The target is a rhodanese domain-containing protein from Cyanophyceae.

Target sequence: MSPEAKPPTVNQTSLEQTLPIPPEQQMPVSSPQALKQRLEWGEPALTILDARDNESFLEEHITGAMLLEFVEDSLSSMSDDRDIYVYADGEENAKQAAEKLRNKGFNRVSRIEGGLANWKSIAGPTEGRAA

Starting binder sequence: MTLEEFEEALEEFFERFFSKRRRLDGRIYRFLRLGFEQIQEKIKFAYSYLKDPKEKEAVARFIREDFDKFLKRMEKILKKLN

This is the structural model for those sequences.
């Protein structure tokens, strides 16, 4: 599956001087504009989780999002230092989803302000039957 | 392309990529590893979750575009290391 190469020695100064750095993840809440900017930058390690129900996901969801309900049991195999964005129907549900993820050990969980509706209001790309 | 074929191609790419990069800076290694893991997770999600062949084809195309973008990003990063 994954390569078994040993991680190299860390060189934090060289990394900061050599690599372009993506925009930072806003925490504990992200604007849809900030998320869109990171996606346009090309950040490959972004994880977007849709905490709504299955029918809502199939109808329309943020491009590249995965349904949290479906992947929940496999999350324990994911690196806990990845940047996670989560959205749901309403602020309270998004908060609950974010807390669940933090309780599973994920350190970098951010809610998407205003969920799918806010994402669409800035022409964020979506997938699904309605897209 | 079947899920098995796509997974095999991705695993072959991972192995070739890291075998040529025995001593990567730890932050660079983590960045690249997380990117590969995310692409792998998206592929598994698409093939496991979606049942309709037309939906699978659409998502596979999107994942391929993401994969190509990621590869270009990785090549750019690696040029700066050498």
């Amino acid at each position: 599956m994954s390569p078994e190469a040993k991680p190299p020695t860390v060189n934090q100064t060289s990394l900061e001087q050599t690599l372009p750095i993506p925009p930072e993840q806003q925490m504990p809440v992200s604007s849809p504009q900030a998320l869109k900017q990171r996606l346009e930058w090309g950040e490959p390690a972004l994880t977007i989780l849709d905490a709504r129900d299955n029918e809502s996901f199939l109808e329309e969801h943020i491009t590249g999002a995965m349904l949290l309900e479906f992947v929940e049991d496999s999350l324990s195999s994911m690196s806990d230092d990845r940047d996670i964005y989560v959205y749901a129907d309403g602020e309270e549900n998004a908060k609950q989803a974010a807390e669940k993820l933090r309780n599973k050990g994920f350190n970098r969980v951010s809610r998407i302000e205003g969920g799918l509706a806010n994402w669409k209001s800035i022409a964020g790309p979506t997938e699904g039957r309605a897209a | 392309m079947t899920l098995e074929e796509f997974e095999e191609a991705l695993e072959e790419f991972f192995e070739r990529f890291f075998s040529k990069r025995r001593r990567l800076d730890g932050r660079i290694y983590r960045f690249l590893r997380l990117g590969f893991e995310q692409i792998q997770e998206k592929i598994k999600f698409a093939y496991s979750y979606l049942k309709d062949p037309k939906e699978k084809e659409a998502v596979a195309r999107f994942i391929r575009e993401d994969f190509d973008k990621f590869l270009k990003r990785m090549e750019k990063i690696l040029k700066k290391l050498n």

Every structure here, and every gain, loss or tie in binding, is a computed estimate rather than a measurement.

## Step 1: F70V

Is the F70V variant worth synthesizing for tighter binding?

Prediction: No, it probably binds worse than the starting design. The binder's Phe70, in helix 3, rests against target Pro44. Valine may be too short to cover that proline, and the variant has no reliably modelled position on the target.

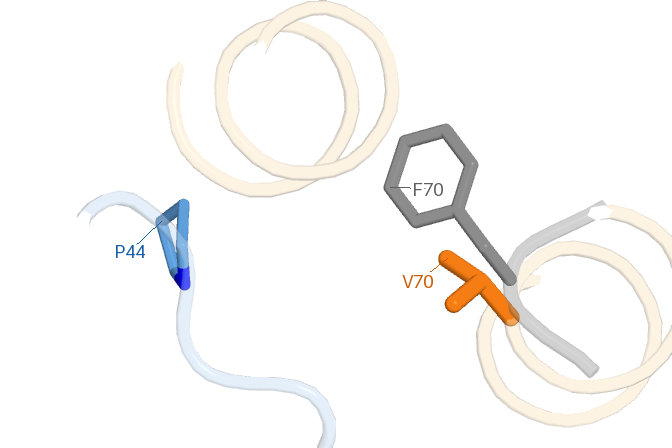
F70V beside target Pro44, with the old side chain in gray, the new one in orange and the target's residues in blue. Each close-up shows one of several predicted models, with close polar atoms joined by dashes; the text follows the consensus of the predictions, so the two can differ.

## Step 2: E37M and K44H

Does pairing E37M with K44H make binding tighter or looser than in the starting design?

Prediction: Looser. In binder helix 2, Glu37 hydrogen-bonds to target Ser79 and forms a salt bridge with target Arg82, while Lys44 has no regular partner. Methionine cannot replace those polar links, a plausible cause, though the changes are not separated and the new placement is uncertain.

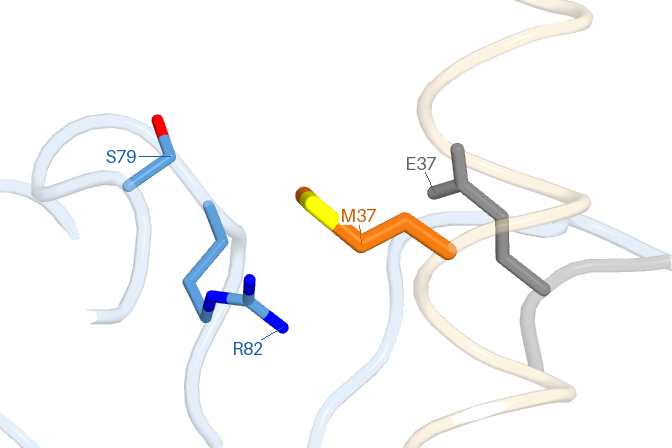
E37M with target Ser79 and Arg82.

## Step 3: F14L, R73K and I77Q

Are F14L, R73K and I77Q together an upgrade over the starting design?

Prediction: No, they are a downgrade. Binder Phe14, in helix 1, makes no lasting target contact. In helix 3, Arg73 hydrogen-bonds to the backbone of target Trp41, and Ile77 lies against target Leu19. Lysine's shorter reach or glutamine's polarity could hurt, but no dependable model of the complex emerges to tell.

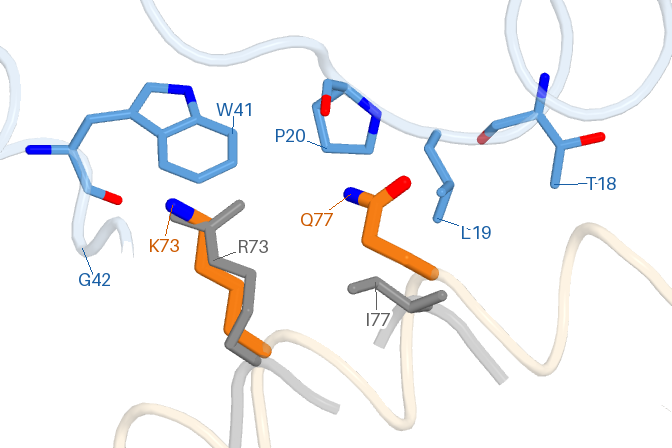
R73K and I77Q overlaid on the earlier pose, near target Leu19, Trp41 and Gly42.

## Step 4: F14D, F31Y and F45L

Which tag suits the variant with F14D, F31Y and F45L: better, worse or tie?

Prediction: Worse. In binder helix 2, Phe31 touches target Pro44, and Phe45 fills a hydrophobic patch of target Phe57, Met66, Leu67, Phe70 and Val71. Leucine may underfill that patch, or a charge at binder position 14 may unsettle the fold. The variant's docking is too uncertain to assign blame.

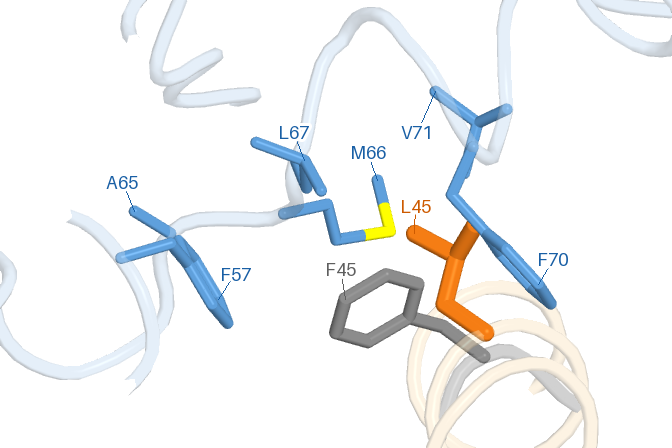
F45L overlaid on the earlier pose, among target Phe57, Met66, Leu67, Phe70 and Val71.

## Step 5: K42M

Would K42M bind more weakly or more strongly than the starting design?

Prediction: More weakly, most likely. Binder Lys42, in helix 2, only grazes target Gly64 and Met66, and the methionine variant finds no clear placement. Such light contact explains little, though the lost amino group may matter.

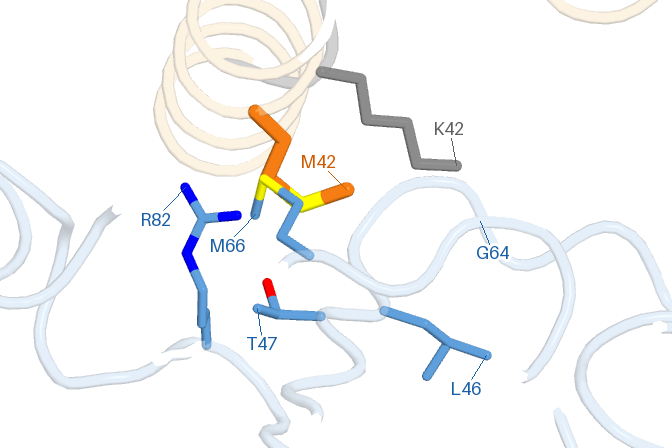
K42M overlaid on the earlier pose, near target Leu46, Gly64 and Met66.

## Step 6: R30Y

If the goal is tighter binding, is R30Y worth making?

Prediction: No, it probably binds worse than the starting design. Binder Arg30, in helix 2, forms a salt bridge with target Asp81. Neutral tyrosine cannot supply that charge pairing, which may be why the complex is no longer modelled with confidence.

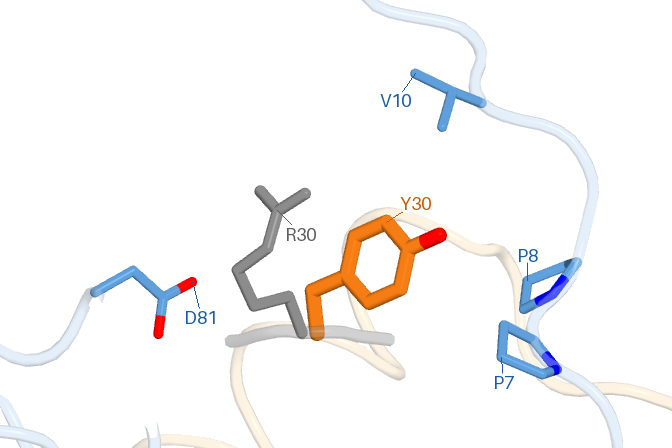
R30Y overlaid on the earlier pose, near target Asp81.

## Step 7: L24M, R27Q and Y49G

With L24M, R27Q and Y49G, does the binder hold on more tightly or more loosely?

Prediction: More loosely than the starting design. Binder Leu24, in a loop, and Arg27, in helix 2, have no steady partners. Tyr49, later in that helix, hydrogen-bonds to target Asn54 and nestles against target Phe57, Leu58, Leu67 and Phe70. Glycine removes that whole side chain, making it the likeliest suspect, although it is not tested alone and the variant's position is unresolved.

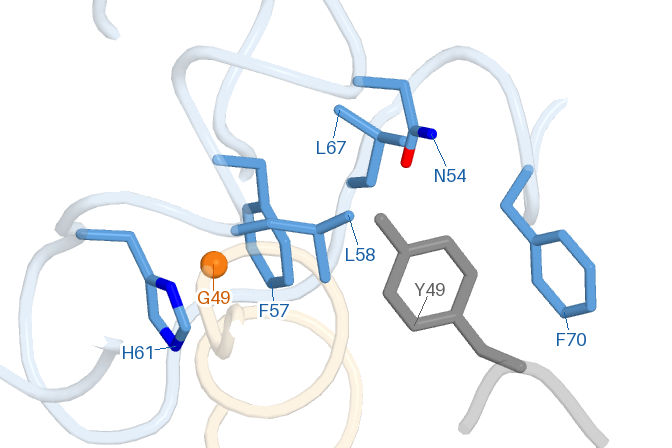
Y49G overlaid on the earlier pose, with target Asn54, Phe57, Leu58, Leu67 and Phe70.

## Step 8: D25Y and L34K

Is the D25Y and L34K pair an upgrade over the starting design?

Prediction: No, it is a downgrade. Binder Asp25, in a loop, just brushes target Gln12, while Leu34 in helix 2 leans on target Ala45. Lysine may be unwelcome so near target Arg82, but either change could be responsible, and no trustworthy binding arrangement appears.

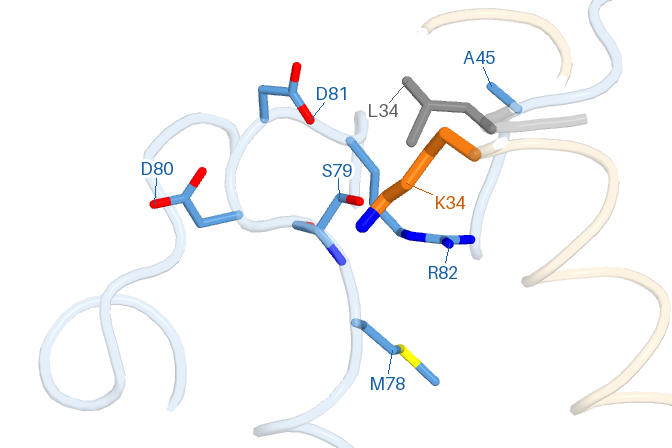
L34K overlaid on the earlier pose, near target Ala45, Asp81 and Arg82.

## Step 9: E57D

Should E57D be tagged better, worse or tie?

Prediction: Tie. At binder position 57, in helix 3, neither glutamate nor aspartate keeps contact with the target, and the charge is unchanged. The starting design remains the best so far.

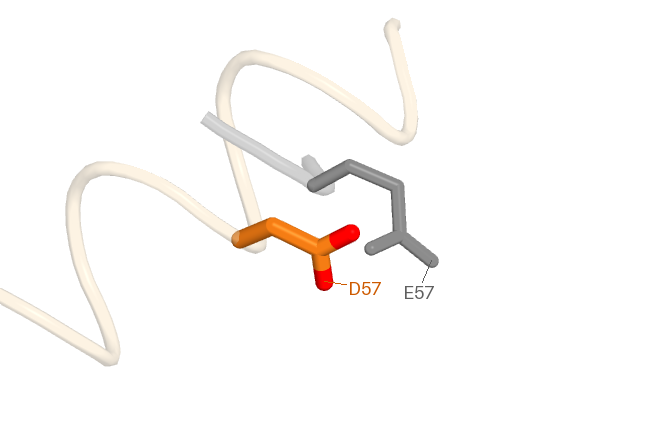
E57D, with no target residue close enough to draw.

## Step 10: F18W, L24F and L50Y

Would F18W, L24F and L50Y together weaken or strengthen binding?

Prediction: Strengthen it, by a large margin. Binder positions 18, in helix 1, and 24, in a loop, lack steady target contacts before and after. At loop position 50, tyrosine lightly touches target Phe57 and His61, where leucine had no partner.

The binder also shifts, and its Glu37 gains a hydrogen bond to the backbone of target Ser79. The larger aromatic side chains may seat the helices better, but none can be credited individually. All three are carried forward.

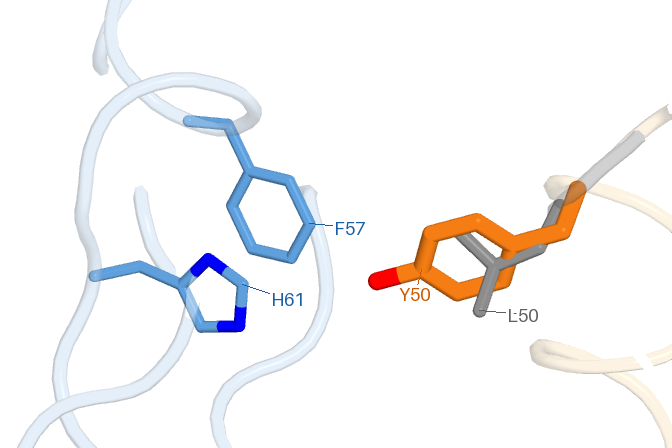
L50Y beside target Phe57 and His61.

## Step 11: F62I

Is F62I worth synthesizing in place of the best design so far?

Prediction: Yes, it likely binds better. Binder Phe62, in helix 3, met target Thr63 and Gly64 at the start but no longer holds steady contact, and neither does isoleucine at this step. The contacts do not explain the gain. F62I is kept.

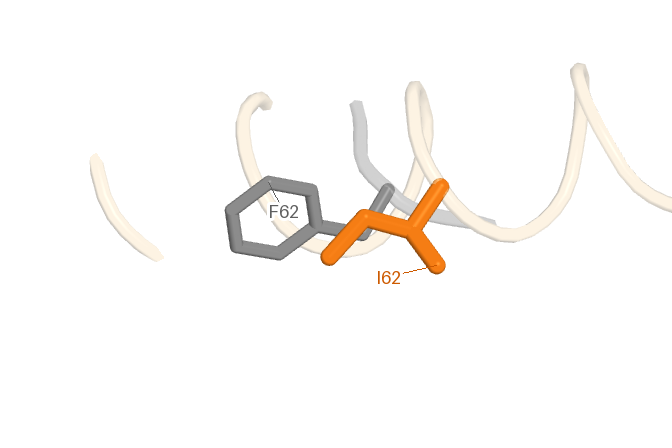
F62I, with no target residue near enough to show.

## Step 12: L32F

Does L32F bind more tightly or more loosely than the best design so far?

Prediction: Neither; it binds about as well. Binder position 32, in helix 2, stays off the target with either residue. Other contacts seem to trade evenly: binder Phe31 replaces Ile28 against target Leu19, and a hydrogen bond to the target backbone forms at Thr18 as one at Ser79 disappears. Leu32 stays.

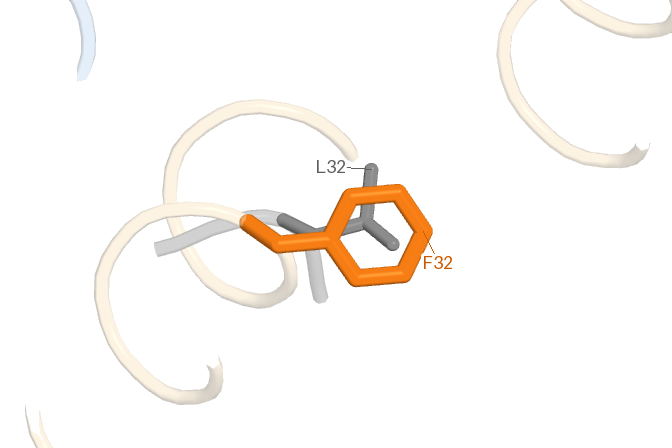
L32F, with no target residue in range to draw.

## Step 13: F31T, K42M and Y49F

Are F31T, K42M and Y49F an upgrade over the best design so far?

Prediction: No, they are a large downgrade. All lie in binder helix 2. Phe31 rests on target Trp41 and Pro44, whereas threonine only skims target Glu43 and Ala45. Lys42 now hydrogen-bonds to the backbone of target Leu46 and Gly64, which methionine's side chain cannot do. Phe49 keeps the hydrophobic patch but loses the hydrogen bond to target Asn54.

Binder Glu41 also loses its salt bridge to target Arg82. The missing polar links may explain the drop, but this step cannot divide the blame.

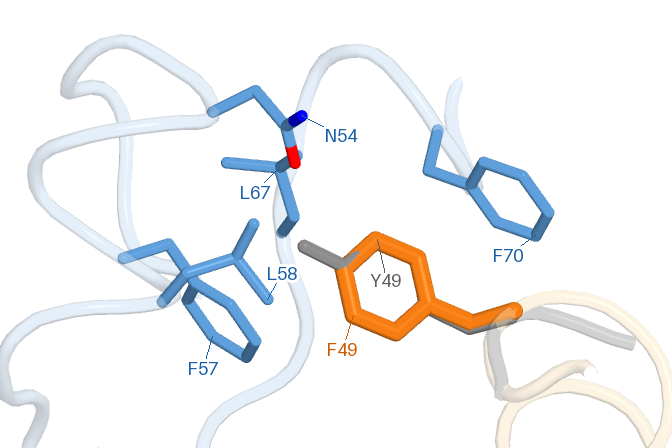
Y49F with target Asn54, Phe57, Leu58, Leu67 and Phe70.

## Step 14: G35A and E41D

Is G35A with E41D better, worse or a tie against the best design so far?

Prediction: Tie. In binder helix 2, Gly35 grazes target Pro44, and alanine grazes target Ala45 instead. Asp41 preserves the salt bridge to target Arg82 but lacks Glu41's packing against target Met78. The pair is not adopted.

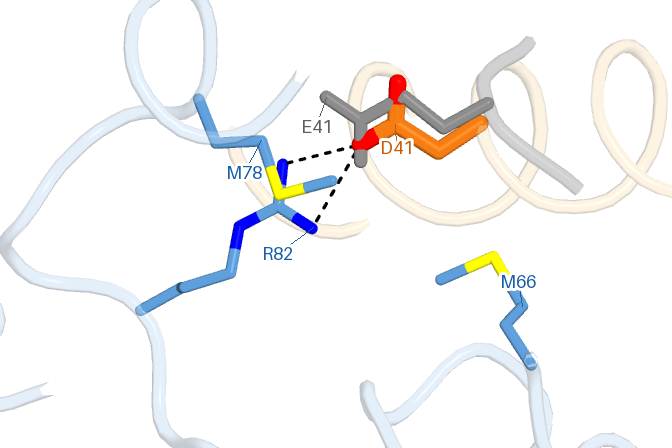
E41D, from the paired variant, with target Met66, Met78 and Arg82.

## Step 15: E41D

Would E41D alone bind more weakly or more strongly than the best design so far?

Prediction: More strongly, most likely. Here binder Asp41 keeps both target Arg82 and Met78. Binder Gln38 gains a hydrogen bond to the backbone of target Thr47, while binder Arg27 and Asp66 settle against target Leu19 and Pro44, respectively. Binder Phe31 leaves target Trp41 and Pro44, and binder Lys42 loses its bond to target Gly64.

The shorter acid may let helix 2 fit more snugly, and the previous tie suggests that G35A offsets the benefit. E41D is carried forward.

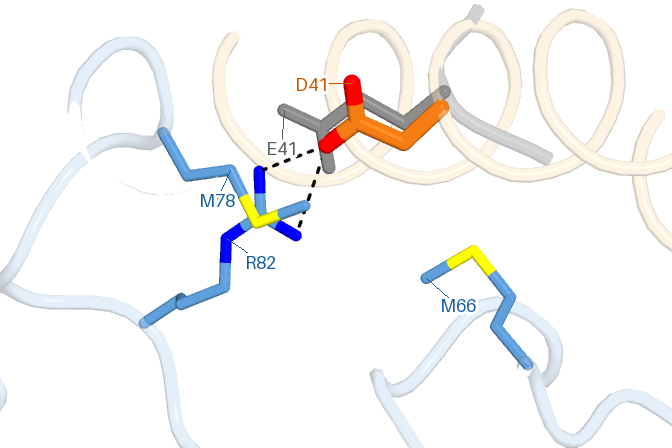
E41D on its own, with target Met66, Met78 and Arg82.

## Step 16: L10V and F31T

Is a variant with L10V and F31T worth making for tighter binding?

Prediction: Yes, it likely beats the best design so far. Binder position 10, in helix 1, has no regular target contact either way. Thr31 gives up Phe31's current packing on target Pro20, and binder Ile28 leaves target Leu15, while binder Arg73 gains target Gly42.

These contacts do not clearly explain the gain, but a ring at position 31 appears dispensable in this design. Both changes are kept.

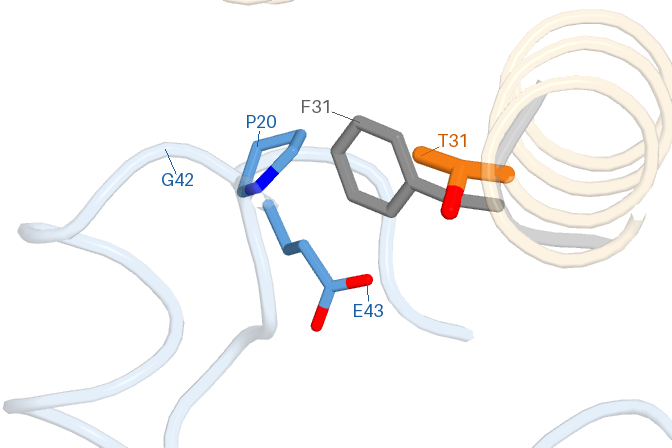
F31T near target Pro20, Gly42 and Glu43.

## Step 17: Y29G and K42R

Do Y29G and K42R tighten or loosen binding relative to the best design so far?

Prediction: They loosen it. Binder position 29, in helix 2, has no steady partner either way. Lys42 lies on target Ala45 and bonds to the backbone of target Leu46 and Gly64, whereas arginine merely brushes target Gly64 and Met66. The binder shifts, and its Gln38 loses its hydrogen bonds to target Thr47.

Arginine's broad tip may fit poorly despite its charge, though glycine could also destabilize the helix.

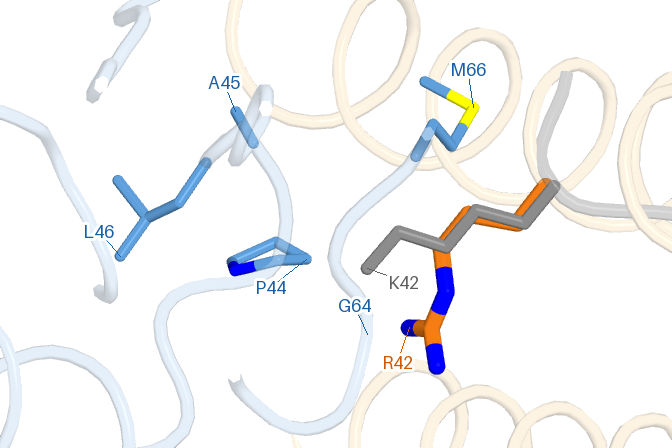
K42R with target Ala45, Leu46, Gly64 and Met66.

## Step 18: M74I

Is M74I an upgrade over the best design so far?

Prediction: No, it is a downgrade. Neither residue at binder position 74, in helix 3, holds onto the target. Yet binder Asp41 loses target Met66, and binder Lys42 loses target Ala45 and Leu46. Branched isoleucine may disturb how the binder's helices pack together.

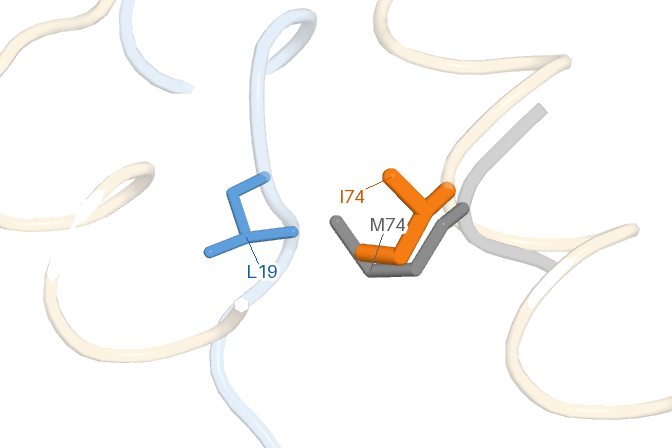
M74I near target Leu19.

## Step 19: K42M

Which tag does K42M earn against the best design so far: better, worse or tie?

Prediction: Worse, by a wide margin. Binder Met42 packs against target Gly64 and Met66 but forfeits lysine's backbone hydrogen bonds and its contact with target Ala45. The binder moves, and its Gln38 lets go of the backbone of target Thr47.

Lysine's slim, hydrogen-bonding tip seems to suit this site better than methionine or arginine does. K42M could therefore account for much of the drop in step 13.

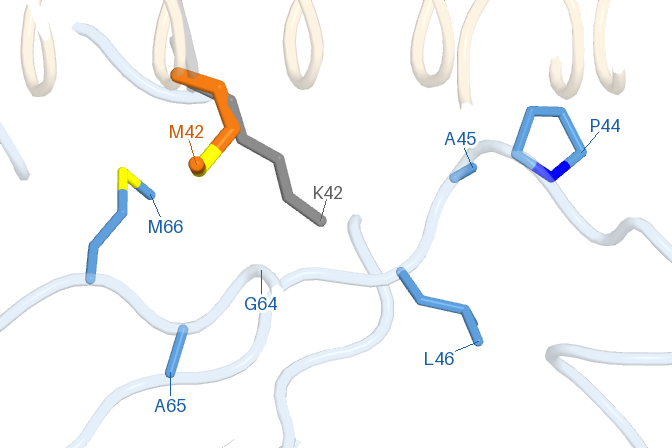
K42M with target Ala45, Leu46, Gly64 and Met66.

## What does this target want from a binder?

The overall best design comes from step 16 and carries L10V, F18W, L24F, F31T, E41D, L50Y and F62I. It is predicted to bind far better than the start, with a confidently modelled interface.

Final binder sequence: MTLEEFEEAVEEFFERFWSKRRRFDGRIYRTLRLGFEQIQDKIKFAYSYYKDPKEKEAVARIIREDFDKFLKRMEKILKKLN

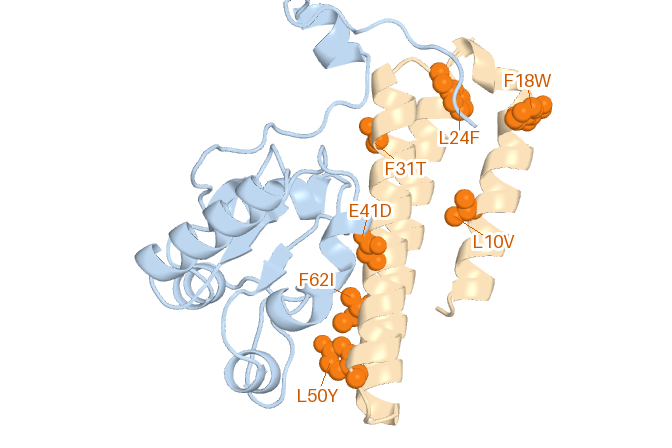
The final complex, with the target in pale blue, the binder in pale orange and side chains that differ from the start as orange spheres.

The predictions favor an interface carried by binder helix 2. At one end, aromatic Phe45 and Tyr49 cover the target's hydrophobic patch around Phe57, Leu67 and Phe70, with Tyr49 also bonding to target Asn54. The adjoining binder Tyr50 hydrogen-bonds to target His61 in the final model.

Along the rest of that helix, they favor matched polar groups. Binder Arg30 and Arg33 pair with target Asp81, while binder Glu37 and the short Asp41 pair with target Arg82. Binder Gln38 and Lys42 bond to the target backbone at Leu46, Thr47 and Gly64. Binder helix 3 adds Arg73 against the backbone of target Trp41 and hydrophobic Ile77 against target Pro20.

The predictions argue against replacing binder Lys42, removing the charge at position 30, or making the F70V or M74I changes. Shrinking binder Phe45 or Tyr49, neutralizing Glu37 and charging Leu34 also look unfavorable, though these are seen only in combinations. Positions with little target contact deserve attention too, since changes there accompany the largest predicted gain.